# Mutating a minibinder against bacterial cytidine deaminase

The target was a bacterial cytidine deaminase.

Target sequence: MSPTPSPAQRRRLAAAARRAARSAYAPYSKFPVGAAVLTGSGKIFAGCNVENASYGLCNCAERTAIFSAVAAGEREVRAVAVYTPTPHPTLPCGACRQVINEFGPEAVVLCLCDTEGTEEETLPGLLPGAFGPADLLTAPARTDKRRQRPAVR

Starting binder: GKYERDVKAIRNSFVYQVLAHGMSKRRMVRRFAKNVAKGYIRRRDARRVAREILRDNGLEDDEELFRRIMEAVERQ

This is the structural model for those sequences.
């Protein structure tokens, strides 16, 4: 079990996520989002949403931060902070939960907004029945050839 | 004032969710109803804001989706 982030790490993650939103490229949604990830080595990587006129190419802040960490050689995600410019916290979507699950199946997710309200969840709570590497590495031997698709909620 | 700005932020968040996350119609219904249940969108504004969100996302002609949204709000 990876240790949960300390209060100081939570504060640093939150600050990094808020700062990252300033760099967002969001001309279509007008909704700048920032994220920060705490890795197993204790480093913090930030990201922001980067939109594209081709909507299939838009990239959310969480994925930007995670991919940055992976490109730097990190493989374990202990926590993710996400900042949205809303009056209340917003949980990440199923796709982002799945990307987080790939690298941090026990990760803590901190959802930040423009008020004091924060929401903290663990990844198992956000993505019950998660599809992960073990599901692909253990071949199904039963009649259900399309063994469990990833839960998307 | 502040409420109108908050509602605009919520509208923009739906555009973001469609663009960056591919939010499905089912998820759009659930998320909108939650915003009303939490009081972030006043019930008296729910029909108007739902129409605005659908328009923001190019779904203004999807009357079935609008009906589903309003049914979900009423069940709250």
């Amino acid at each position: 079990m990876s240790p949960t982030p300390s209060p100081a790490q939570r504060r640093r993650l939150a600050a990094a996520a808020r700062r990252a939103a300033r760099s967002a490229y969001a001309p279509y949604s007008k909704f700048p989002v920032g994220a920060a990830v705490l890795t197993g080595s204790g480093k913090i990587f930030a990201g922001c949403n980067v939109e594209n006129a081709s909507y299939g190419l838009c990239n959310c802040a969480e994925r930007t931060a995670i991919f940055s960490a992976v490109a730097a050689g990190e493989r374990e995600v202990r926590a993710v902070a996400v900042y949205t410019p809303t009056p209340h916290p917003t949980l990440p979507c199923g796709a982002c939960r799945q990307v987080i699950n790939e690298f941090g199946p026990e990760a803590v997710v901190l959802c930040l907004c423009d008020t004091e309200g924060t929401e903290e969840e663990t990844l198992p709570g956000l993505l019950p029945g998660a599809f992960g590497p073990a599901d692909l590495l253990t071949a199904p031997a039963r009649t259900d050839k399309r063994r469990q698709r990833p839960a998307v909620r | 004032g502040k409420y109108e700005r908050d509602v605009k932020a919520i509208r923009n968040s739906f555009v973001y969710q469609v663009l960056a996350h591919g939010m499905s119609k089912r998820r759009m219904v659930r998320r909108f109803a939650k915003n009303v249940a939490k009081g972030y969108i006043r019930r008296r504004d729910a029909r108007r804001v739902a129409r605005e969100i659908l328009r923001d996302n190019g779904l203004e002609d999807d009357e079935e989706l609008f009906r589903r949204i309003m049914e979900a709000v009423e069940r709250q």

All structures and binding outcomes described here were predicted by computer, and none was measured.

## The contacts with target Phe31 and His88

The starting design served as the first reference. The first variant, N12Y, replaced an asparagine on the binder's first helix that lay against target Phe31. Under this mutation, the predicted interaction was essentially unaffected. Tyr12 reached target Lys30 as well as Phe31, but the extra contact apparently added little, and Asn12 stayed.

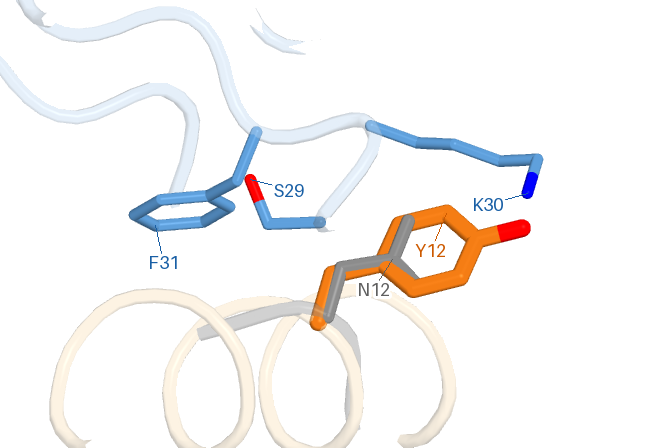
N12Y beside target Ser29, Lys30 and Phe31, with the old side chain in gray, the new one in orange and target residues in blue. Only one of the repeated predictions is pictured each time, with dashes for its possible hydrogen bonds; the text goes by what most predictions agree on, which may be fewer bonds.

Y40G removed a ring in a binder loop that rested on target His88. When it was introduced, the modelled complex was about as tight as before. Gly40 only grazed His88, which suggested that the ring had contributed little in this design. The mutation was not kept.

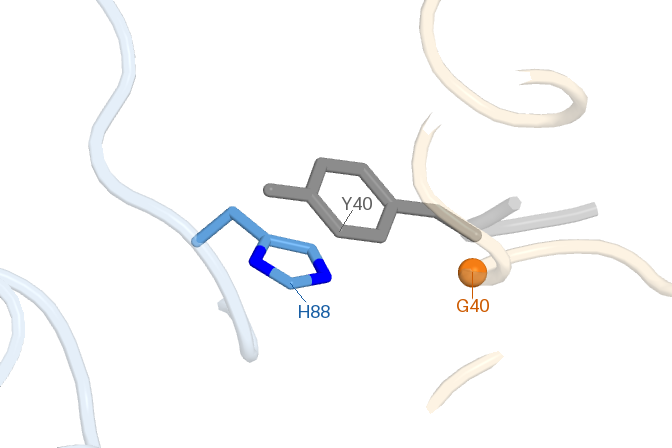
Y40G beside target His88.

Y16Q changed a first-helix tyrosine that sat against target Phe31, Val33 and Asn49. Taken on its own, it appeared to disfavor binding in the prediction, and it was dropped. The binder could not be placed reliably, so there were no new contacts to inspect. Glutamine probably could not replace the broad, flat packing surface of the ring.

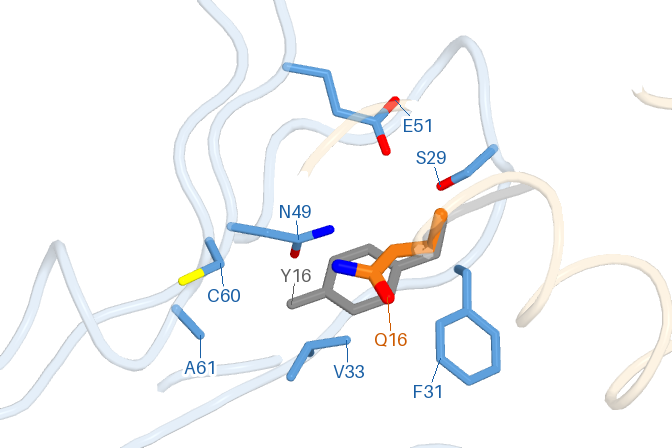
Y16Q among target residues including Phe31, Val33 and Asn49.

Y16N put a shorter amide in place of the same tyrosine. The computed verdict on binding was again worse, with no dependable placement of the binder. Both results fitted the idea that target Phe31 and Val33 preferred a large, mostly nonpolar partner, and Tyr16 remained.

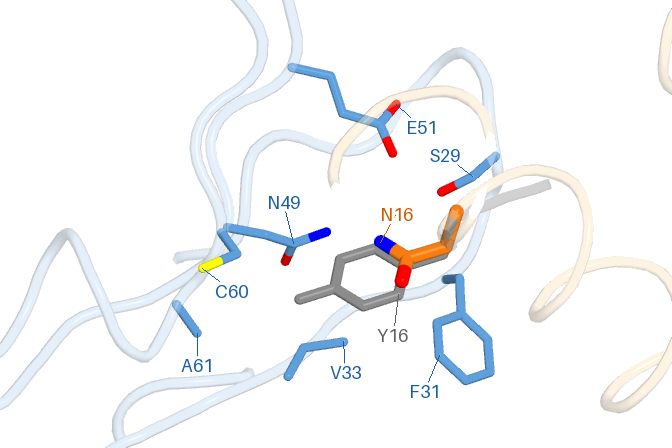
Y16N among target residues including Phe31, Val33 and Asn49.

## The target's cysteines and the loop around Pro87

The next variant combined H21Y and R26I. Binder His21 touched target Cys60, Cys93 and Cys96, while Arg26, on the second helix, lay near the likewise positive target Arg153. With the reference as the baseline, the pair left predicted affinity about level.

Tyr21 kept the cysteine contacts, reached target Pro92 and hydrogen-bonded to target Glu62, while Ile26 made no lasting contact. Binder Tyr16 also gained a hydrogen bond to the backbone of target Ala61. New hydrogen bonds must repay the cost of stripping water from polar groups, which may be why these brought no clear gain. Neither mutation was kept.

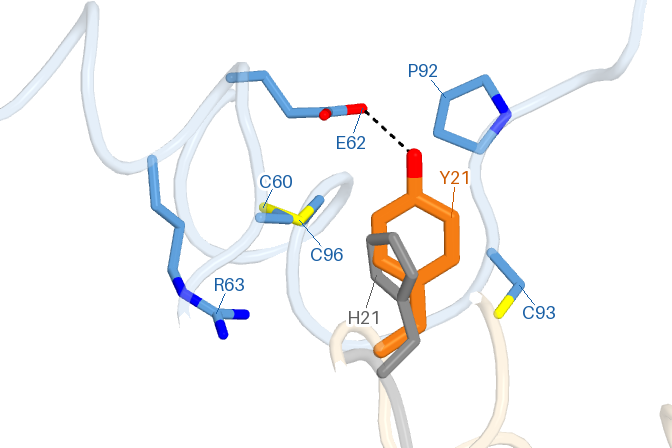
H21Y with target Cys60, Glu62, Pro92, Cys93 and Cys96.

A9L and R26K came together, changing the first-helix alanine that touched target Thr86 and the arginine near target Arg153. With both applied, binding was expected to be maintained. Leu9 merely brushed target Phe31, Pro85 and Pro87, and Lys26 had no steady partner. The added bulk seemed to find no snug seat, and the reference stood.

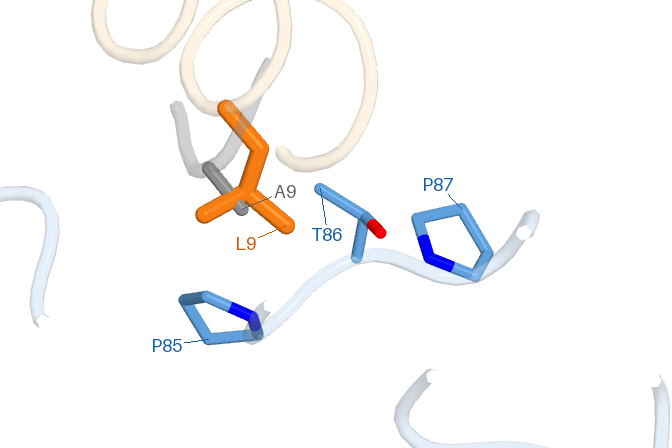
A9L beside target Pro85, Thr86 and Pro87.

D6V, at a first-helix aspartate resting on target Pro87, was paired with R26E, which reversed the charge near target Arg153. Under this variant, the modelled interaction hardly changed. Val6 still lay on Pro87, and Glu26 formed no stable salt bridge. With three replacements of binder Arg26 showing no benefit, its apparent repulsion probably mattered little. Both mutations were set aside.

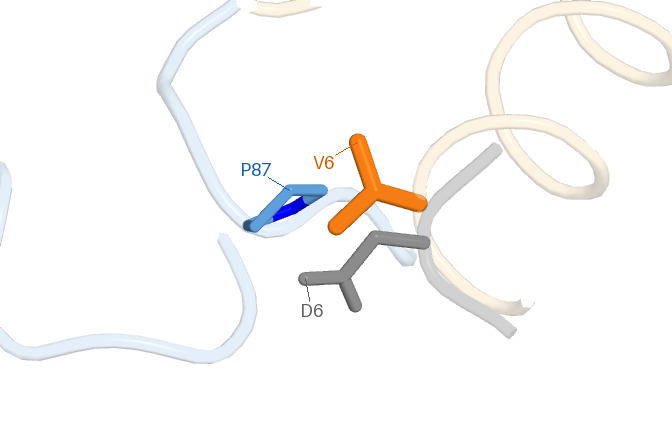
D6V beside target Pro87.

## The target loops around Glu51 and His88

A20Y and N35E altered two helices at once. Binder Ala20, on the first, touched target Cys60 and made a backbone hydrogen bond to target Arg63. Asn35, on the second, had no regular contact with the target. When the pair was introduced, the predicted complex was tighter, and this variant became the reference.

Tyr20 hydrogen-bonded to target Asn49 and Glu51 and lay along Cys58, Asn59 and Cys60. Glu35 met target His88 through packing and a hydrogen bond, a natural pairing of carboxylate and imidazole. Elsewhere, binder Asn12 bonded to the backbone of target Lys30, and binder Ile10 and Tyr40 reached target Pro87, while binder His21 lost target Cys60 and Cys96. This variant alone could not divide the credit between the mutations.

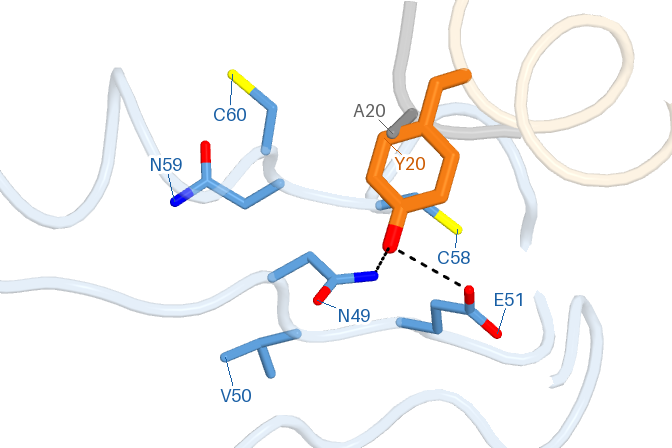
A20Y with target Asn49, Glu51, Cys58, Asn59 and Cys60.

Y20S then removed the new ring that bonded to target Asn49 and Glu51. By itself, the mutation appeared neutral for predicted binding. Ser20 returned to the alanine's contacts with target Cys60 and Arg63, while binder Tyr16 gained hydrogen bonds to target Glu62 and the Ala61 backbone. Those bonds may have compensated, or Glu35 may have supplied much of the earlier gain. The reference kept Tyr20.

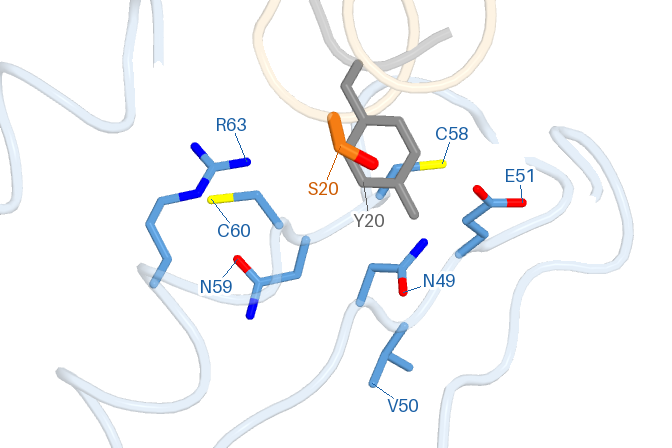
Y20S with target Asn49, Glu51, Cys60 and Arg63.

A9I enlarged an alanine that now only skimmed target Phe31, Pro85 and Thr86. The verdict on computed binding was steady. Ile9 settled against Pro85 and Thr86, but its binder neighbor Ile10 lost target Pro87, so one contact may simply have been traded for another. Ala9 stayed.

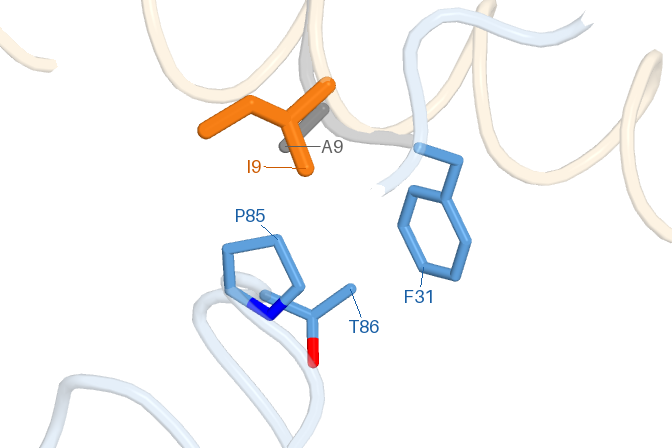
A9I beside target Phe31, Pro85 and Thr86.

D6I was combined with Y20S, replacing the aspartate on target Pro87 and the tyrosine bonded to target Asn49 and Glu51. Relative to the reference, the pair lowered predicted affinity and was discarded.

Ile6 still touched Pro87, and Ser20 behaved as before, but binder Ile10 and Tyr40 both came off that proline. Because Y20S alone had been neutral, the loss pointed to D6I or to the combination. Valine had been tolerated at position 6 in an earlier background, so a strict need for aspartate was not established.

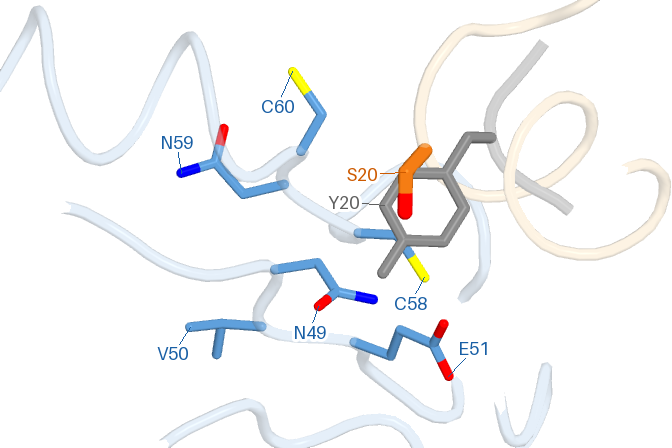
Y20S with target Asn49, Glu51, Cys58 and Cys60.

E35D shortened the glutamate bonded to target His88 by one methylene group while preserving its charge. With it applied, modelled binding was reduced. Asp35 scarcely reached the histidine, and the hydrogen bond was gone. Negative charge was apparently insufficient without the length to deliver it, and Glu35 was retained.

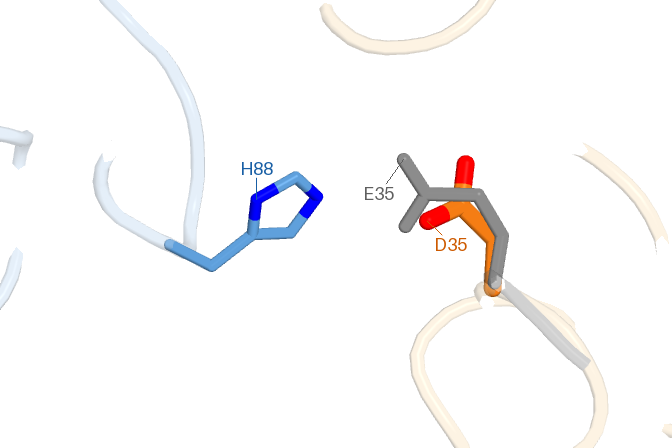
E35D beside target His88.

L19M changed a first-helix leucine nestled against target Tyr28, Ser29 and Tyr55. Under this variant, interaction with the target was predicted to be favored, and Met19 joined the reference. It preserved the leucine's contacts and added target Glu51. The longer, unbranched side chain probably followed this surface more closely, and methionine's sulfur generally sits well beside aromatic rings.

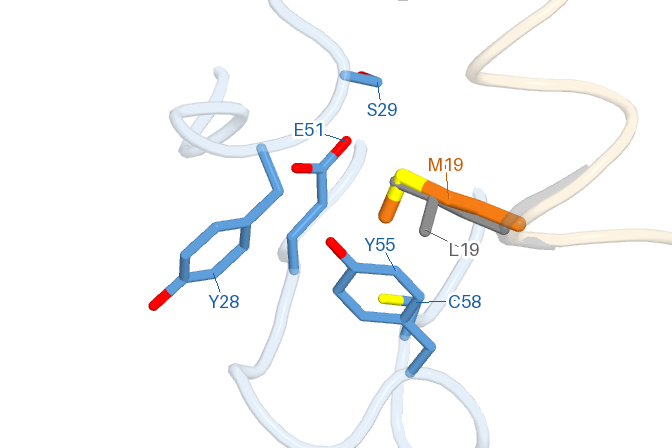
L19M with target Tyr28, Ser29, Glu51 and Tyr55.

E35R put a long, positive side chain in place of the glutamate bonded to target His88. When it was introduced, the computed complex was weaker, so Glu35 stayed. Arg35 still touched and hydrogen-bonded to His88, so the contacts did not explain the loss. Read alongside E35D, the result suggested that both charge and reach mattered.

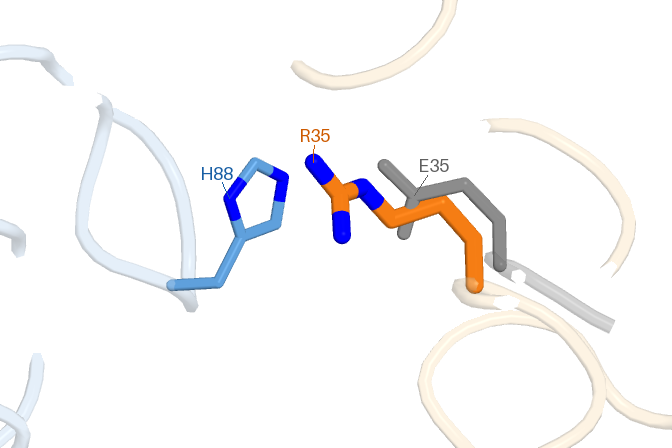
E35R beside target His88.

## The surfaces at target Val33 and Pro85

Y16I and Y20T replaced two binder rings with smaller, branched side chains. Tyr16 had lain on target Phe31 and Val33, and Tyr20 against target Asn49, Glu51 and Cys58 through Cys60. Taken together, the mutations appeared to disfavor predicted binding strongly, and both were rejected.

No trustworthy arrangement of the complex emerged. Earlier variants made the loss of Tyr16 the likelier cause, although this one did not isolate it. Isoleucine and threonine also branch close to the backbone, which may have strained the helix.

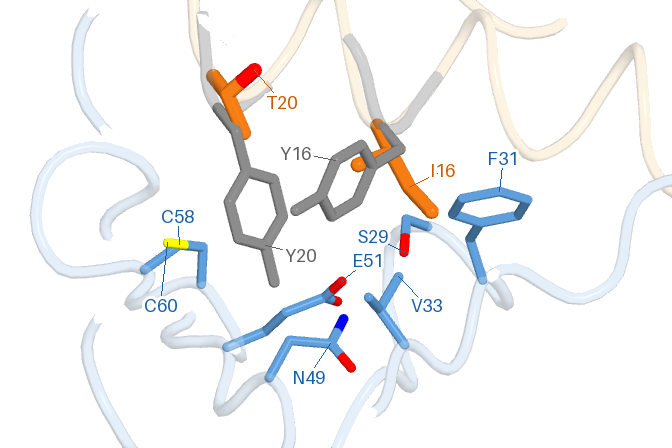
Y16I and Y20T laid onto the earlier design's pose, with target Phe31, Val33, Asn49, Glu51 and Cys60.

A9M returned to the alanine that lightly touched target Phe31, Pro85 and Thr86. The verdict was improved binding in the prediction, and this variant became the reference. Met9 rested on Pro85 with no contacts lost elsewhere. Leucine and isoleucine had brought no gain here, so a flexible, unbranched chain may have mattered more than bulk, although those were tried in earlier references.

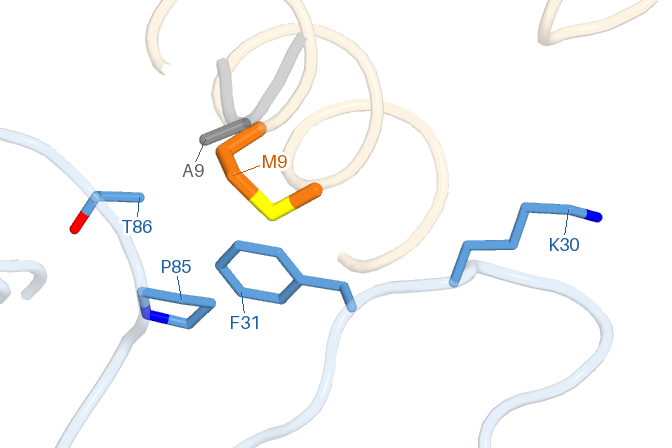
A9M with target Lys30, Phe31, Pro85 and Thr86.

Y16F and E35G removed the hydroxyl from the ring on target Phe31 and Val33, along with the side chain bonded to target His88. Against the reference, the pair lowered expected affinity and was not adopted. Phe16 kept the ring's contacts, whereas Gly35 no longer engaged the target. The lost His88 contact and glycine's poor fit to helices offered the simpler explanation, but a role for the hydroxyl could not be excluded.

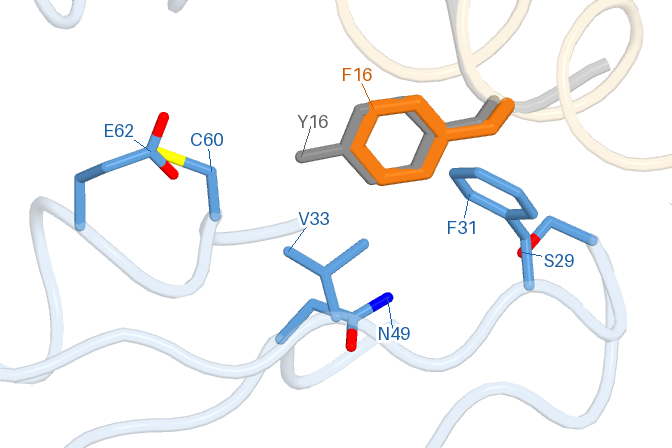
Y16F among target residues including Phe31, Val33 and Glu62.

## The whole interface

The best design carried A9M, L19M, A20Y and N35E. Its predicted binding was far better than that of the starting design, and its interface was modelled with confidence.

Final binder: GKYERDVKMIRNSFVYQVMYHGMSKRRMVRRFAKEVAKGYIRRRDARRVAREILRDNGLEDDEELFRRIMEAVERQ

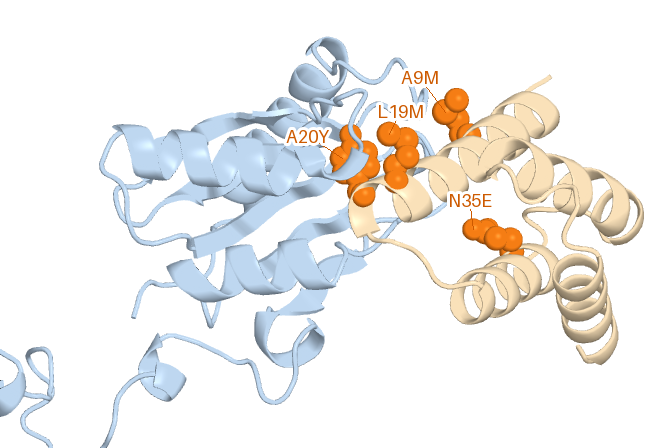
The final complex, with the target in pale blue, the binder in pale orange and side chains that differ from the start as orange spheres.

The predictions favored a first helix that presented an aromatic ring at position 16 to target Phe31 and Val33, with tyrosine the best-supported choice. They also favored methionine at binder position 19, against target Tyr28, Ser29, Glu51 and Tyr55, and at position 9, against target Pro85. On the second helix, glutamate at position 35 was the preferred partner for target His88. Binder position 20 was more permissive: tyrosine bonded to target Asn49 and Glu51, but serine alone did about as well.

The changes to avoid, by these predictions, were amides at binder position 16, a shorter or positive side chain at 35, and the pairs D6I with Y20S, Y16F with E35G and especially Y16I with Y20T. Variants at binder positions 12, 21, 26 and 40 made little difference in the starting design, even when they added contacts.